# Fitting a minibinder to the loops of a DOMON-like domain

How do you bind a surface on which greasy side chains lie among arginines, histidines and exposed backbone? Covering the nonpolar groups is generally rewarding, but any polar group buried with them loses its water and needs a new partner. This is the problem posed by a loop-rich site on a DOMON-like domain-containing protein from Thermodesulfobacteriota.

Target sequence: MEIEKSSACCFQLRSFTPGSAPKGLKISGSVGRRPGSLHIEYRVEGDLHRIIRPMPVPGPTRRHELWRQTCFEFFLGIQGESAYWEGNLSPCGAWNVYRFSDHRQEMREENAVGGPVCRMEAERGRLLFSCTIDIRDICKDCIPLEAGIACVIEDFHGAVSYWAVDHCGSKPDFHDRRSFLLKLPAIA

Starting binder, 68 residues: MSNEEVTEEELEELKPLRNYLVGQVRKKPELRGKNLEQYREFIKKVVSGLSPGIVDYFANDLAEVAKE

Predicted starting complex, target first:
Amino acid sequence: MEIEKSSACCFQLRSFTPGSAPKGLKISGSVGRRPGSLHIEYRVEGDLHRIIRPMPVPGPTRRHELWRQTCFEFFLGIQGESAYWEGNLSPCGAWNVYRFSDHRQEMREENAVGGPVCRMEAERGRLLFSCTIDIRDICKDCIPLEAGIACVIEDFHGAVSYWAVDHCGSKPDFHDRRSFLLKLPAIA
Amino acid sequence: MSNEEVTEEELEELKPLRNYLVGQVRKKPELRGKNLEQYREFIKKVVSGLSPGIVDYFANDLAEVAKE
Repeated sequence: MEIEKSSACCFQLRSFTPGSAPKGLKISGSVGRRPGSLHIEYRVEGDLHRIIRPMPVPGPTRRHELWRQTCFEFFLGIQGESAYWEGNLSPCGAWNVYRFSDHRQEMREENAVGGPVCRMEAERGRLLFSCTIDIRDICKDCIPLEAGIACVIEDFHGAVSYWAVDHCGSKPDFHDRRSFLLKLPAIA
Repeated sequence: MSNEEVTEEELEELKPLRNYLVGQVRKKPELRGKNLEQYREFIKKVVSGLSPGIVDYFANDLAEVAKE
């Protein structure tokens, strides 16, 4: 008998190019499952005025190429399967979820996922961004998941830095399956 | 007072941010034609951690640039 109703993994993100990332910025958070859903919280700490967010959009709106500006990202895979999902969560309210058949192959919007419920709170030195994503139609509760967590940060010089739990190659590549290091057990 | 008054030193430190915001208004027609309160809201939506004095200062700058 399993007594856990959900599980959560804490993470800290590493910049791919620490010398060019905003000075003193720390990005951490947690990701976990609840029945039928995924819950992610990102915590961004530092001189927040150095970070530019995309222009707000009315309501939760599905959009492409969100990673060109500040954007929170998650990746989900099932062990032994080459296919995976990429989620893009903009602080401006835009989002998307894509399915890939293999590393960056056959990208298409995942229509079985509707708009996430996200919330952002900012105060001096700390920004909290949290989202709940309904995943019941892409993964049953009884199937464990492996997750990659990442984000893109645009600074006020227009430079973009890439942050992930781990960077496994010589170039930033959030899609590298080796970086899906967070194990999300099945929900019983 | 530091939170409500804008110093020359503070403005110099934030010059890259000011240049970024001004550049956005110059480049994007949809960001033109706004009043002062709308520019304050724009700044608060895209940047966190600014004092109200800085927000007011930059909003005035954006309103002037929008007239160009």

Every structure and outcome here comes from a computational model, so the effects are plausible but untested by experiment.

The binder meets the target with helix 1, helix 2 and the loop after helix 2. Each design adds swaps to the best design so far and is compared with it. Swaps always refer to binder residues.

## Helix 1 and the target's F156

The first design combines L17F, L31Y and K44E, and is predicted to destabilize the complex severely. Originally, L17 in helix 1 rests against target F156, loop residue L31 meets target M55, and the backbone of K44 in helix 2 hydrogen-bonds to target R53. Afterward, the model cannot place the binder reliably. The larger rings may crowd the interface, but no single swap can be blamed.

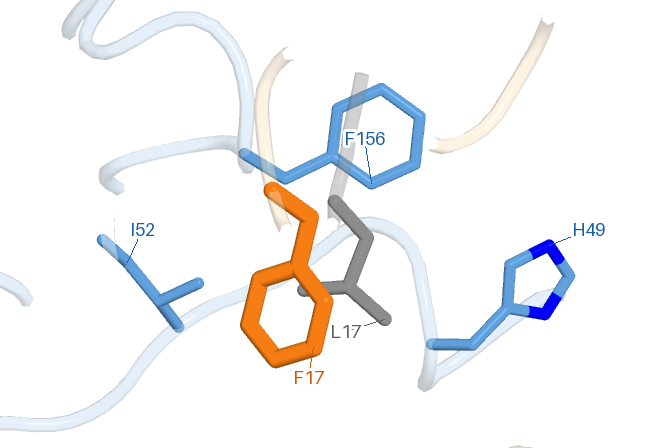
L17F near target H49, I52 and F156, with the old side chain gray, the new one orange and target residues blue. Only one of the repeated predictions is pictured each time, with dashes for its possible hydrogen bonds; some don't hold up in repeat predictions, and the text doesn't count them.

Pairing L17Y with Y20F is computed to be highly unfavorable. Binder Y20 normally lies against target I52, about a helical turn from L17. One swap adds bulk beside target F156 and the other removes a hydroxyl. The binding arrangement again becomes uncertain, leaving no trustworthy new contacts to interpret.

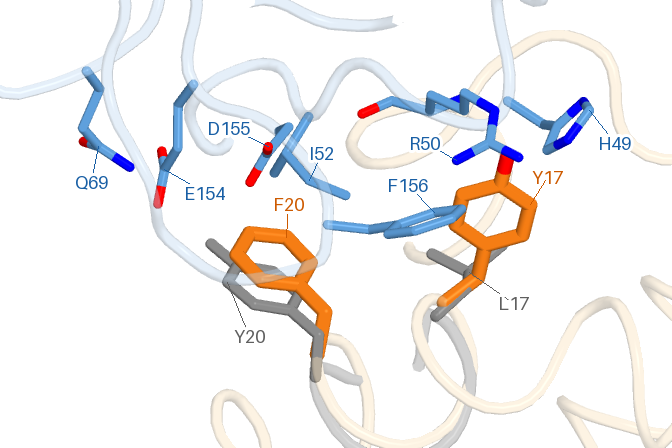
L17Y and Y20F, laid onto the earlier design's pose, with target H49, I52, Q69, E154 and F156.

## Helix 2 and the loop that follows

F42M with G49D is predicted to stabilize the complex. In helix 2, methionine keeps the phenylalanine's contact with target M55. Binder G49 only grazed target H49, whereas D49 lies against target R124 and hydrogen-bonds to the backbone of G125. Binder L50 loosens its contact with target H49. The new polar anchor is a plausible source of the gain, though the swaps are not tested separately. Both carry forward in what is now the best design so far.

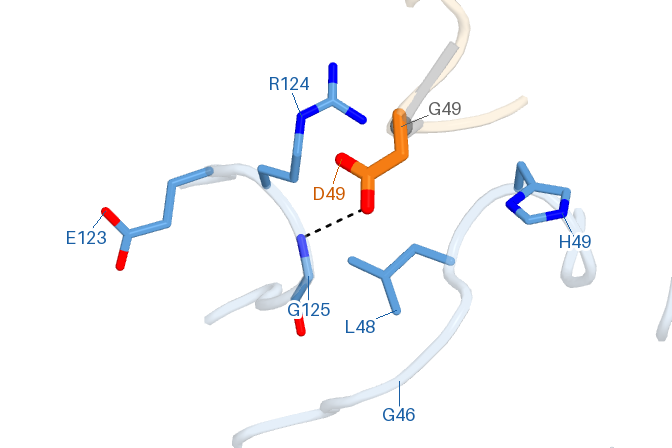
G49D with target H49, E123, R124 and G125.

The calculation disfavors the next pair, L14Q and K45I. Glutamine in helix 1 brushes target H49 and F156 as lightly as leucine did. Binder I45, like the lysine, meets target P56 and bonds through its backbone to R53. These contacts leave the loss unexplained.

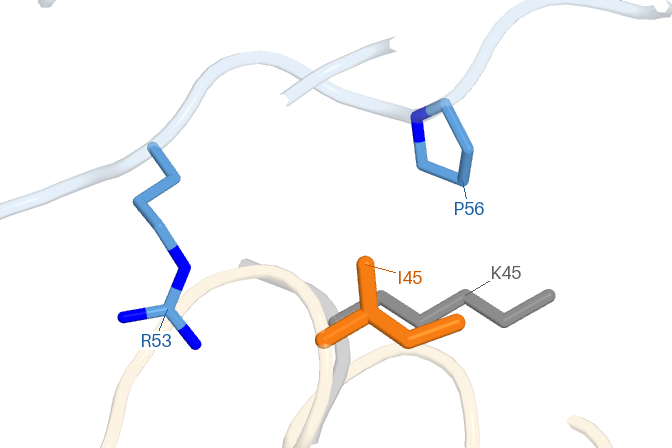
K45I with target R53 and P56.

Together, P16L, K44E and K45W are predicted to be very harmful. Binder L16 keeps the proline's contacts with target F156 and H157, and E44 keeps the backbone bond to target R53. W45 retains the lysine's contacts while reaching target M120 and hydrogen-bonding to the backbone of P54. Binder E13 and V46 also gain contacts, with target F156 and I52 respectively. A longer contact list evidently need not mean a better design, and it does not reveal which swap is costly.

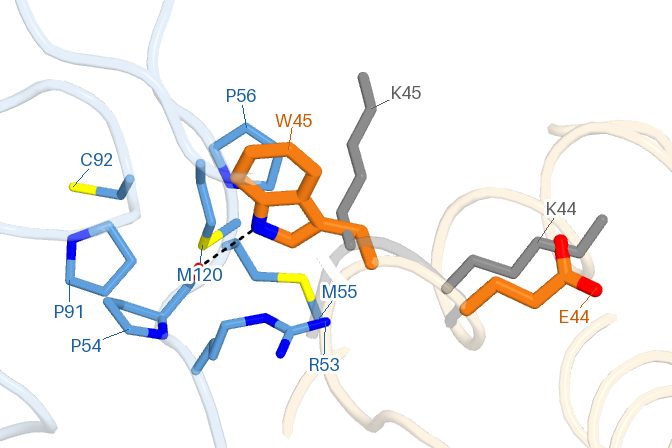
K45W and K44E with target R53, P54, P56 and M120.

## Around the target's H49 and I52

A design with E13Y, L31F and L50V comes out about level by the score. Binder E13 only skimmed target F156, while Y13 hydrogen-bonds to target H49 and R50 and leans on H49. Binder V50 sits closer against that histidine, and F31 preserves the contact with target M55. The added interactions bring no net benefit, so the swaps are not kept.

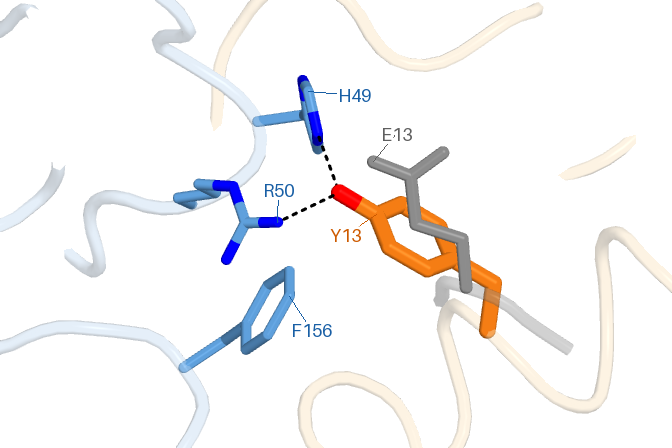
E13Y with target H49, R50 and F156.

L17I plus V46G is strongly disfavored by the calculation. Isoleucine still meets target F156. Glycine at the end of helix 2 keeps the backbone-to-backbone bond with target R53 but gives up the valine's contact with M55, which binder L21 now touches. Lost nonpolar cover and glycine's flexibility could both be costly, as could the branched shape of I17.

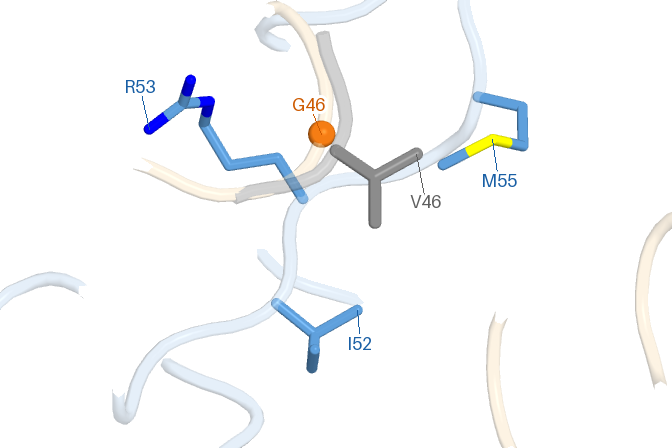
V46G with target I52, R53 and M55.

With L14T and V47D, the design is far inferior by the score. Binder L14 was only lightly engaged, but loop residue V47 sat against target H49. The variant has no dependable docked position. One possible reason is that aspartate brings a strongly hydrated charge to a place suited to nonpolar contact.

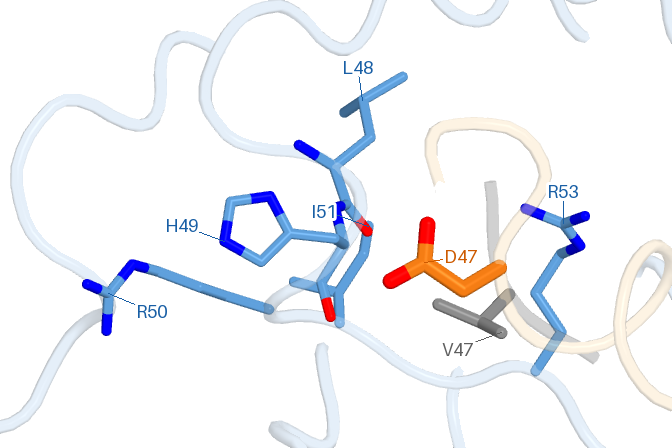
V47D, laid onto the earlier design's pose, with target H49, R50, I51 and R53.

The combination Y20R, V47T and S48G is predicted to destabilize the complex greatly. Binder R20 trades contact with target I52 for a salt bridge to E154. T47 leaves target H49 and bonds through its backbone to R53. Binder G48 keeps the backbone pairing with target H49, but loses the serine's contact with target L48 and its hydrogen bond to R53. Binder D49 gains a bond to the backbone of target L48. The new polar links apparently cannot repay what is lost.

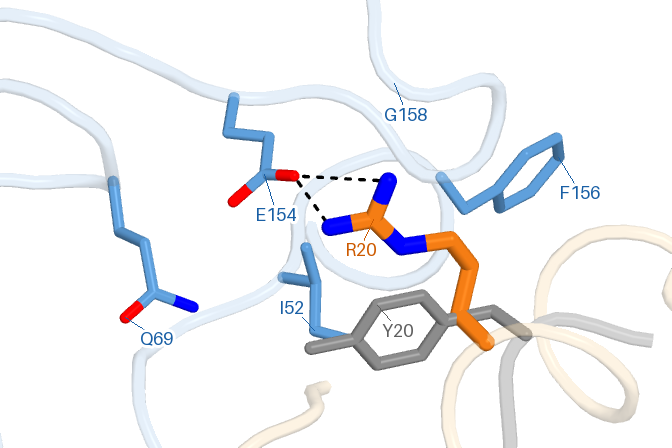
Y20R with target I52, Q69 and E154.

Next come P16D and Y20F, a pair computed to be very unfavorable. Binder D16 still meets target F156 and H157, F20 still meets target I52, and binder E13 moves against target F156. The contacts offer little explanation, although a charge beside an aromatic ring or the missing tyrosine hydroxyl could matter.

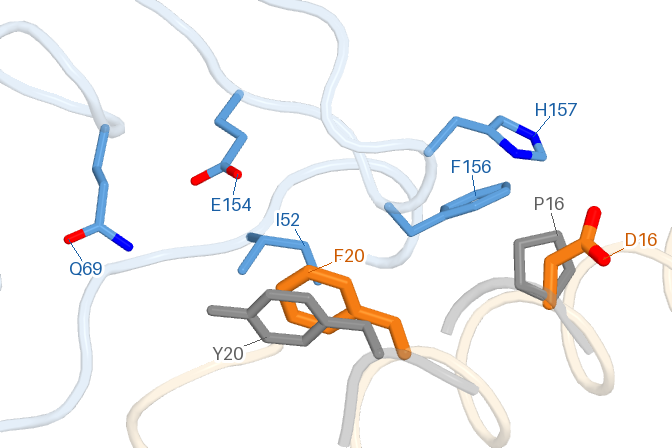
Y20F and P16D with target I52, Q69, E154, F156 and H157.

L17Q, Y20F and L50A together are predicted to be severely harmful. They put a polar amide where leucine met target F156, remove the hydroxyl from the ring beside target I52, and shorten a side chain near target H49. No reliable arrangement emerges. Every design containing Y20F has fared badly, which suggests that the hydroxyl is useful, though other swaps always accompany its removal.

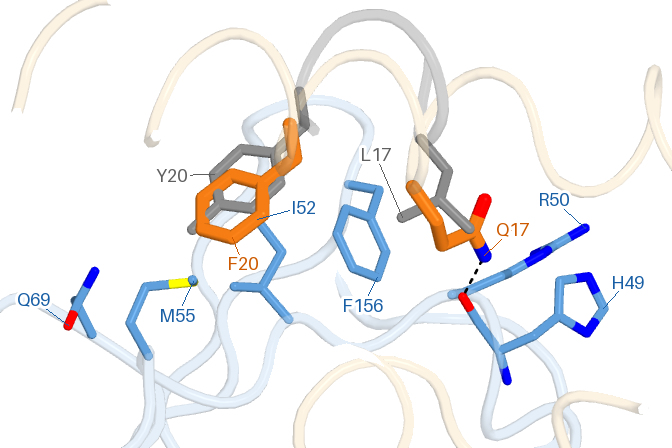
Y20F and L17Q with target H49, I52, Q69 and F156.

## The target's L48 to P56 stretch and the binder's periphery

The design carrying L17A, K45W and S48L is favored by the calculation. Alanine maintains contact with target F156 using much less bulk. Binder W45 keeps the lysine's contacts, lies against target R53 and hydrogen-bonds to the backbone of P54. Binder L48 gives up the serine's bond to target R53 but keeps the backbone pairing with H49, and its side chain now touches both target L48 and L127.

Elsewhere, binder Y20 settles against target E154 and binder V46 against target I52, while binder Q24 loses target M55 and K44 loses its bond to target R53. A smaller residue 17 may let helix 1 seat better as the larger side chains cover more surface. K45W also appeared in a poor design, so its company matters. All three swaps carry forward into the new best design so far.

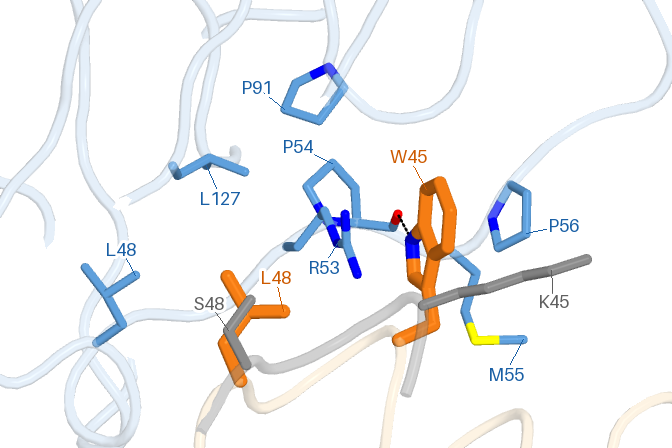
S48L and K45W with target L48, R53, P54, P56 and L127.

N35D and A59V are predicted to be harmless, with no clear gain. These positions, in a loop and in helix 3, have no lasting contact with the target before or after, which fits the neutral result. Neither swap is kept.

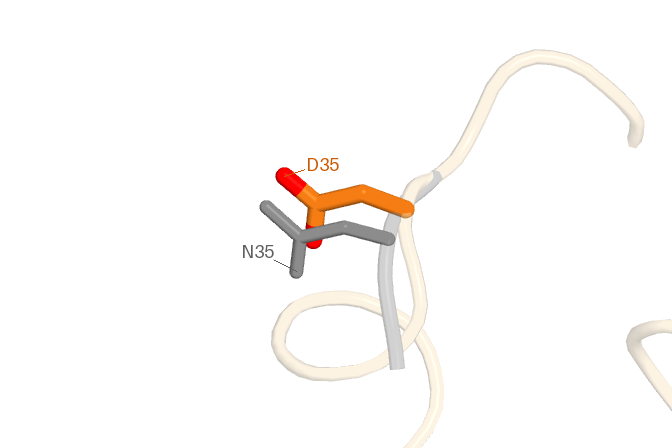
N35D, with no target residue close enough to be drawn.

E13Q with V46A is computed to be unfavorable. In the best design so far, binder E13 forms a salt bridge with target R50, and neutral glutamine loses that link. A46 preserves the backbone bond to target R53 but no longer reaches I52 or M55, although binder W45 picks up M55. Either loss could account for the result. As with glycine, shrinking residue 46 accompanies a poorer prediction.

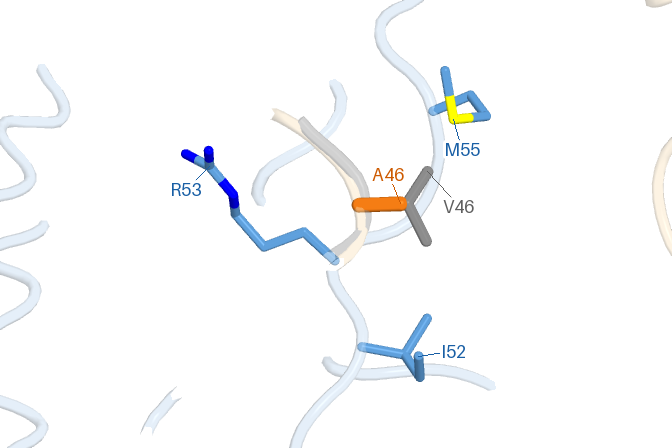
V46A with target I52, R53 and M55.

Introducing W45Y and D49W gives a design that is inferior by the score. Binder Y45 stays against target R53 and P56, adds M55, and hydrogen-bonds to R53 and the backbone of P91, but lacks the bond to P54. W49 spreads across target L48, A122, E123 and R124, exchanging the backbone partner G125 for E123. Binder L48 also reaches target M120. The original bonds may be better placed, but the contacts do not settle the cause.

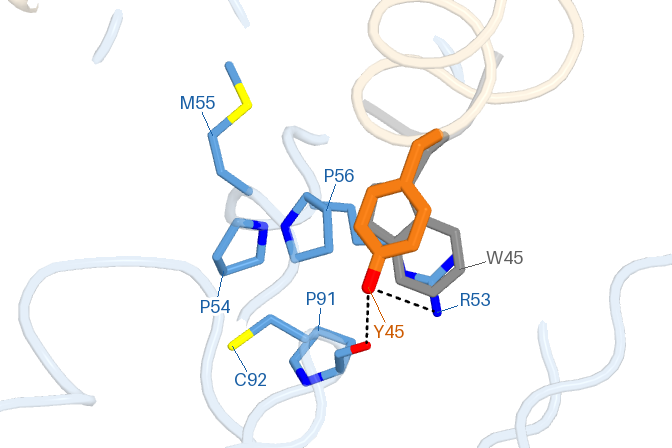
W45Y with target R53, P54, M55, P56 and P91.

A17G, L31S and V47T are predicted to destabilize the complex substantially. Binder G17 replaces side-chain contact with target F156 by a backbone bond, and S31 loses a faint touch on target M55. T47 shifts from resting on target H49 to bonding with the backbones of H49 and I51 and touching F156. Binder L14 moves from target H49 to F156, and L50 meets H49. Binder Y20 and V46 lose their contacts with target E154 and I52, respectively. This looks like a less suitable seating of the binder, perhaps from glycine loosening helix 1 or threonine redirecting the loop.

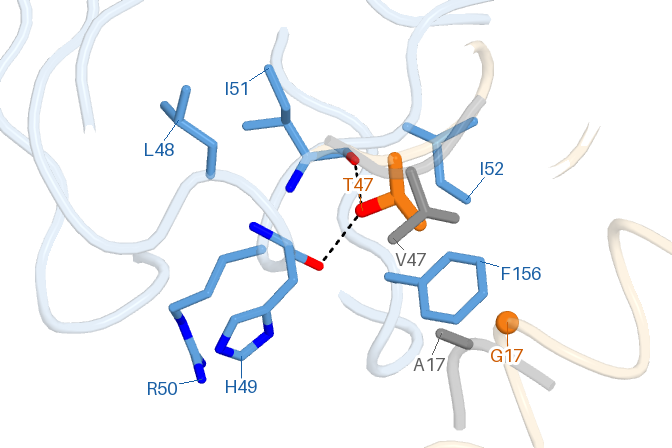
V47T and A17G with target H49, I51, I52 and F156.

## The whole interface

The best design overall carries L17A, F42M, K45W, S48L and G49D. It is far superior to the start by the score, and its interface is modelled with confidence.

Final binder: MSNEEVTEEELEELKPARNYLVGQVRKKPELRGKNLEQYREMIKWVVLDLSPGIVDYFANDLAEVAKE

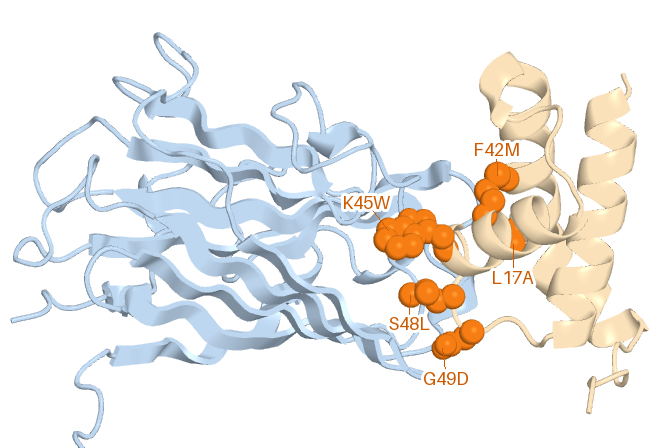
The final complex, with the target pale blue, the binder pale orange and side chains that differ from the start as orange spheres.

The predictions favor a binder that pairs its backbone with the target's through binder residues 46 and 48, at target R53 and H49. Nonpolar side chains surround those bonds: binder M42 against target M55, V46 against I52 and M55, V47 and L14 against H49, and leucine 48 against target L48 and L127. Binder W45 offers both a broad ring for target R53 and P56 and a hydrogen bond to P54.

On helix 1, the favored arrangement has compact P16 and A17 against target F156, with P16 also meeting H157. Binder Y20 covers target I52 while hydrogen-bonding to Q69 and E154. Acidic residues suit the edges, with binder E13 pairing with target R50 and D49 lying by target R124 and G125.

Although no swap is tested alone, the calculations argue against bulky residues or glycine at binder position 17, replacing P16 or Y20, shrinking V46, and making V47 polar. They also give no reason to prefer a design merely because it touches more of the target.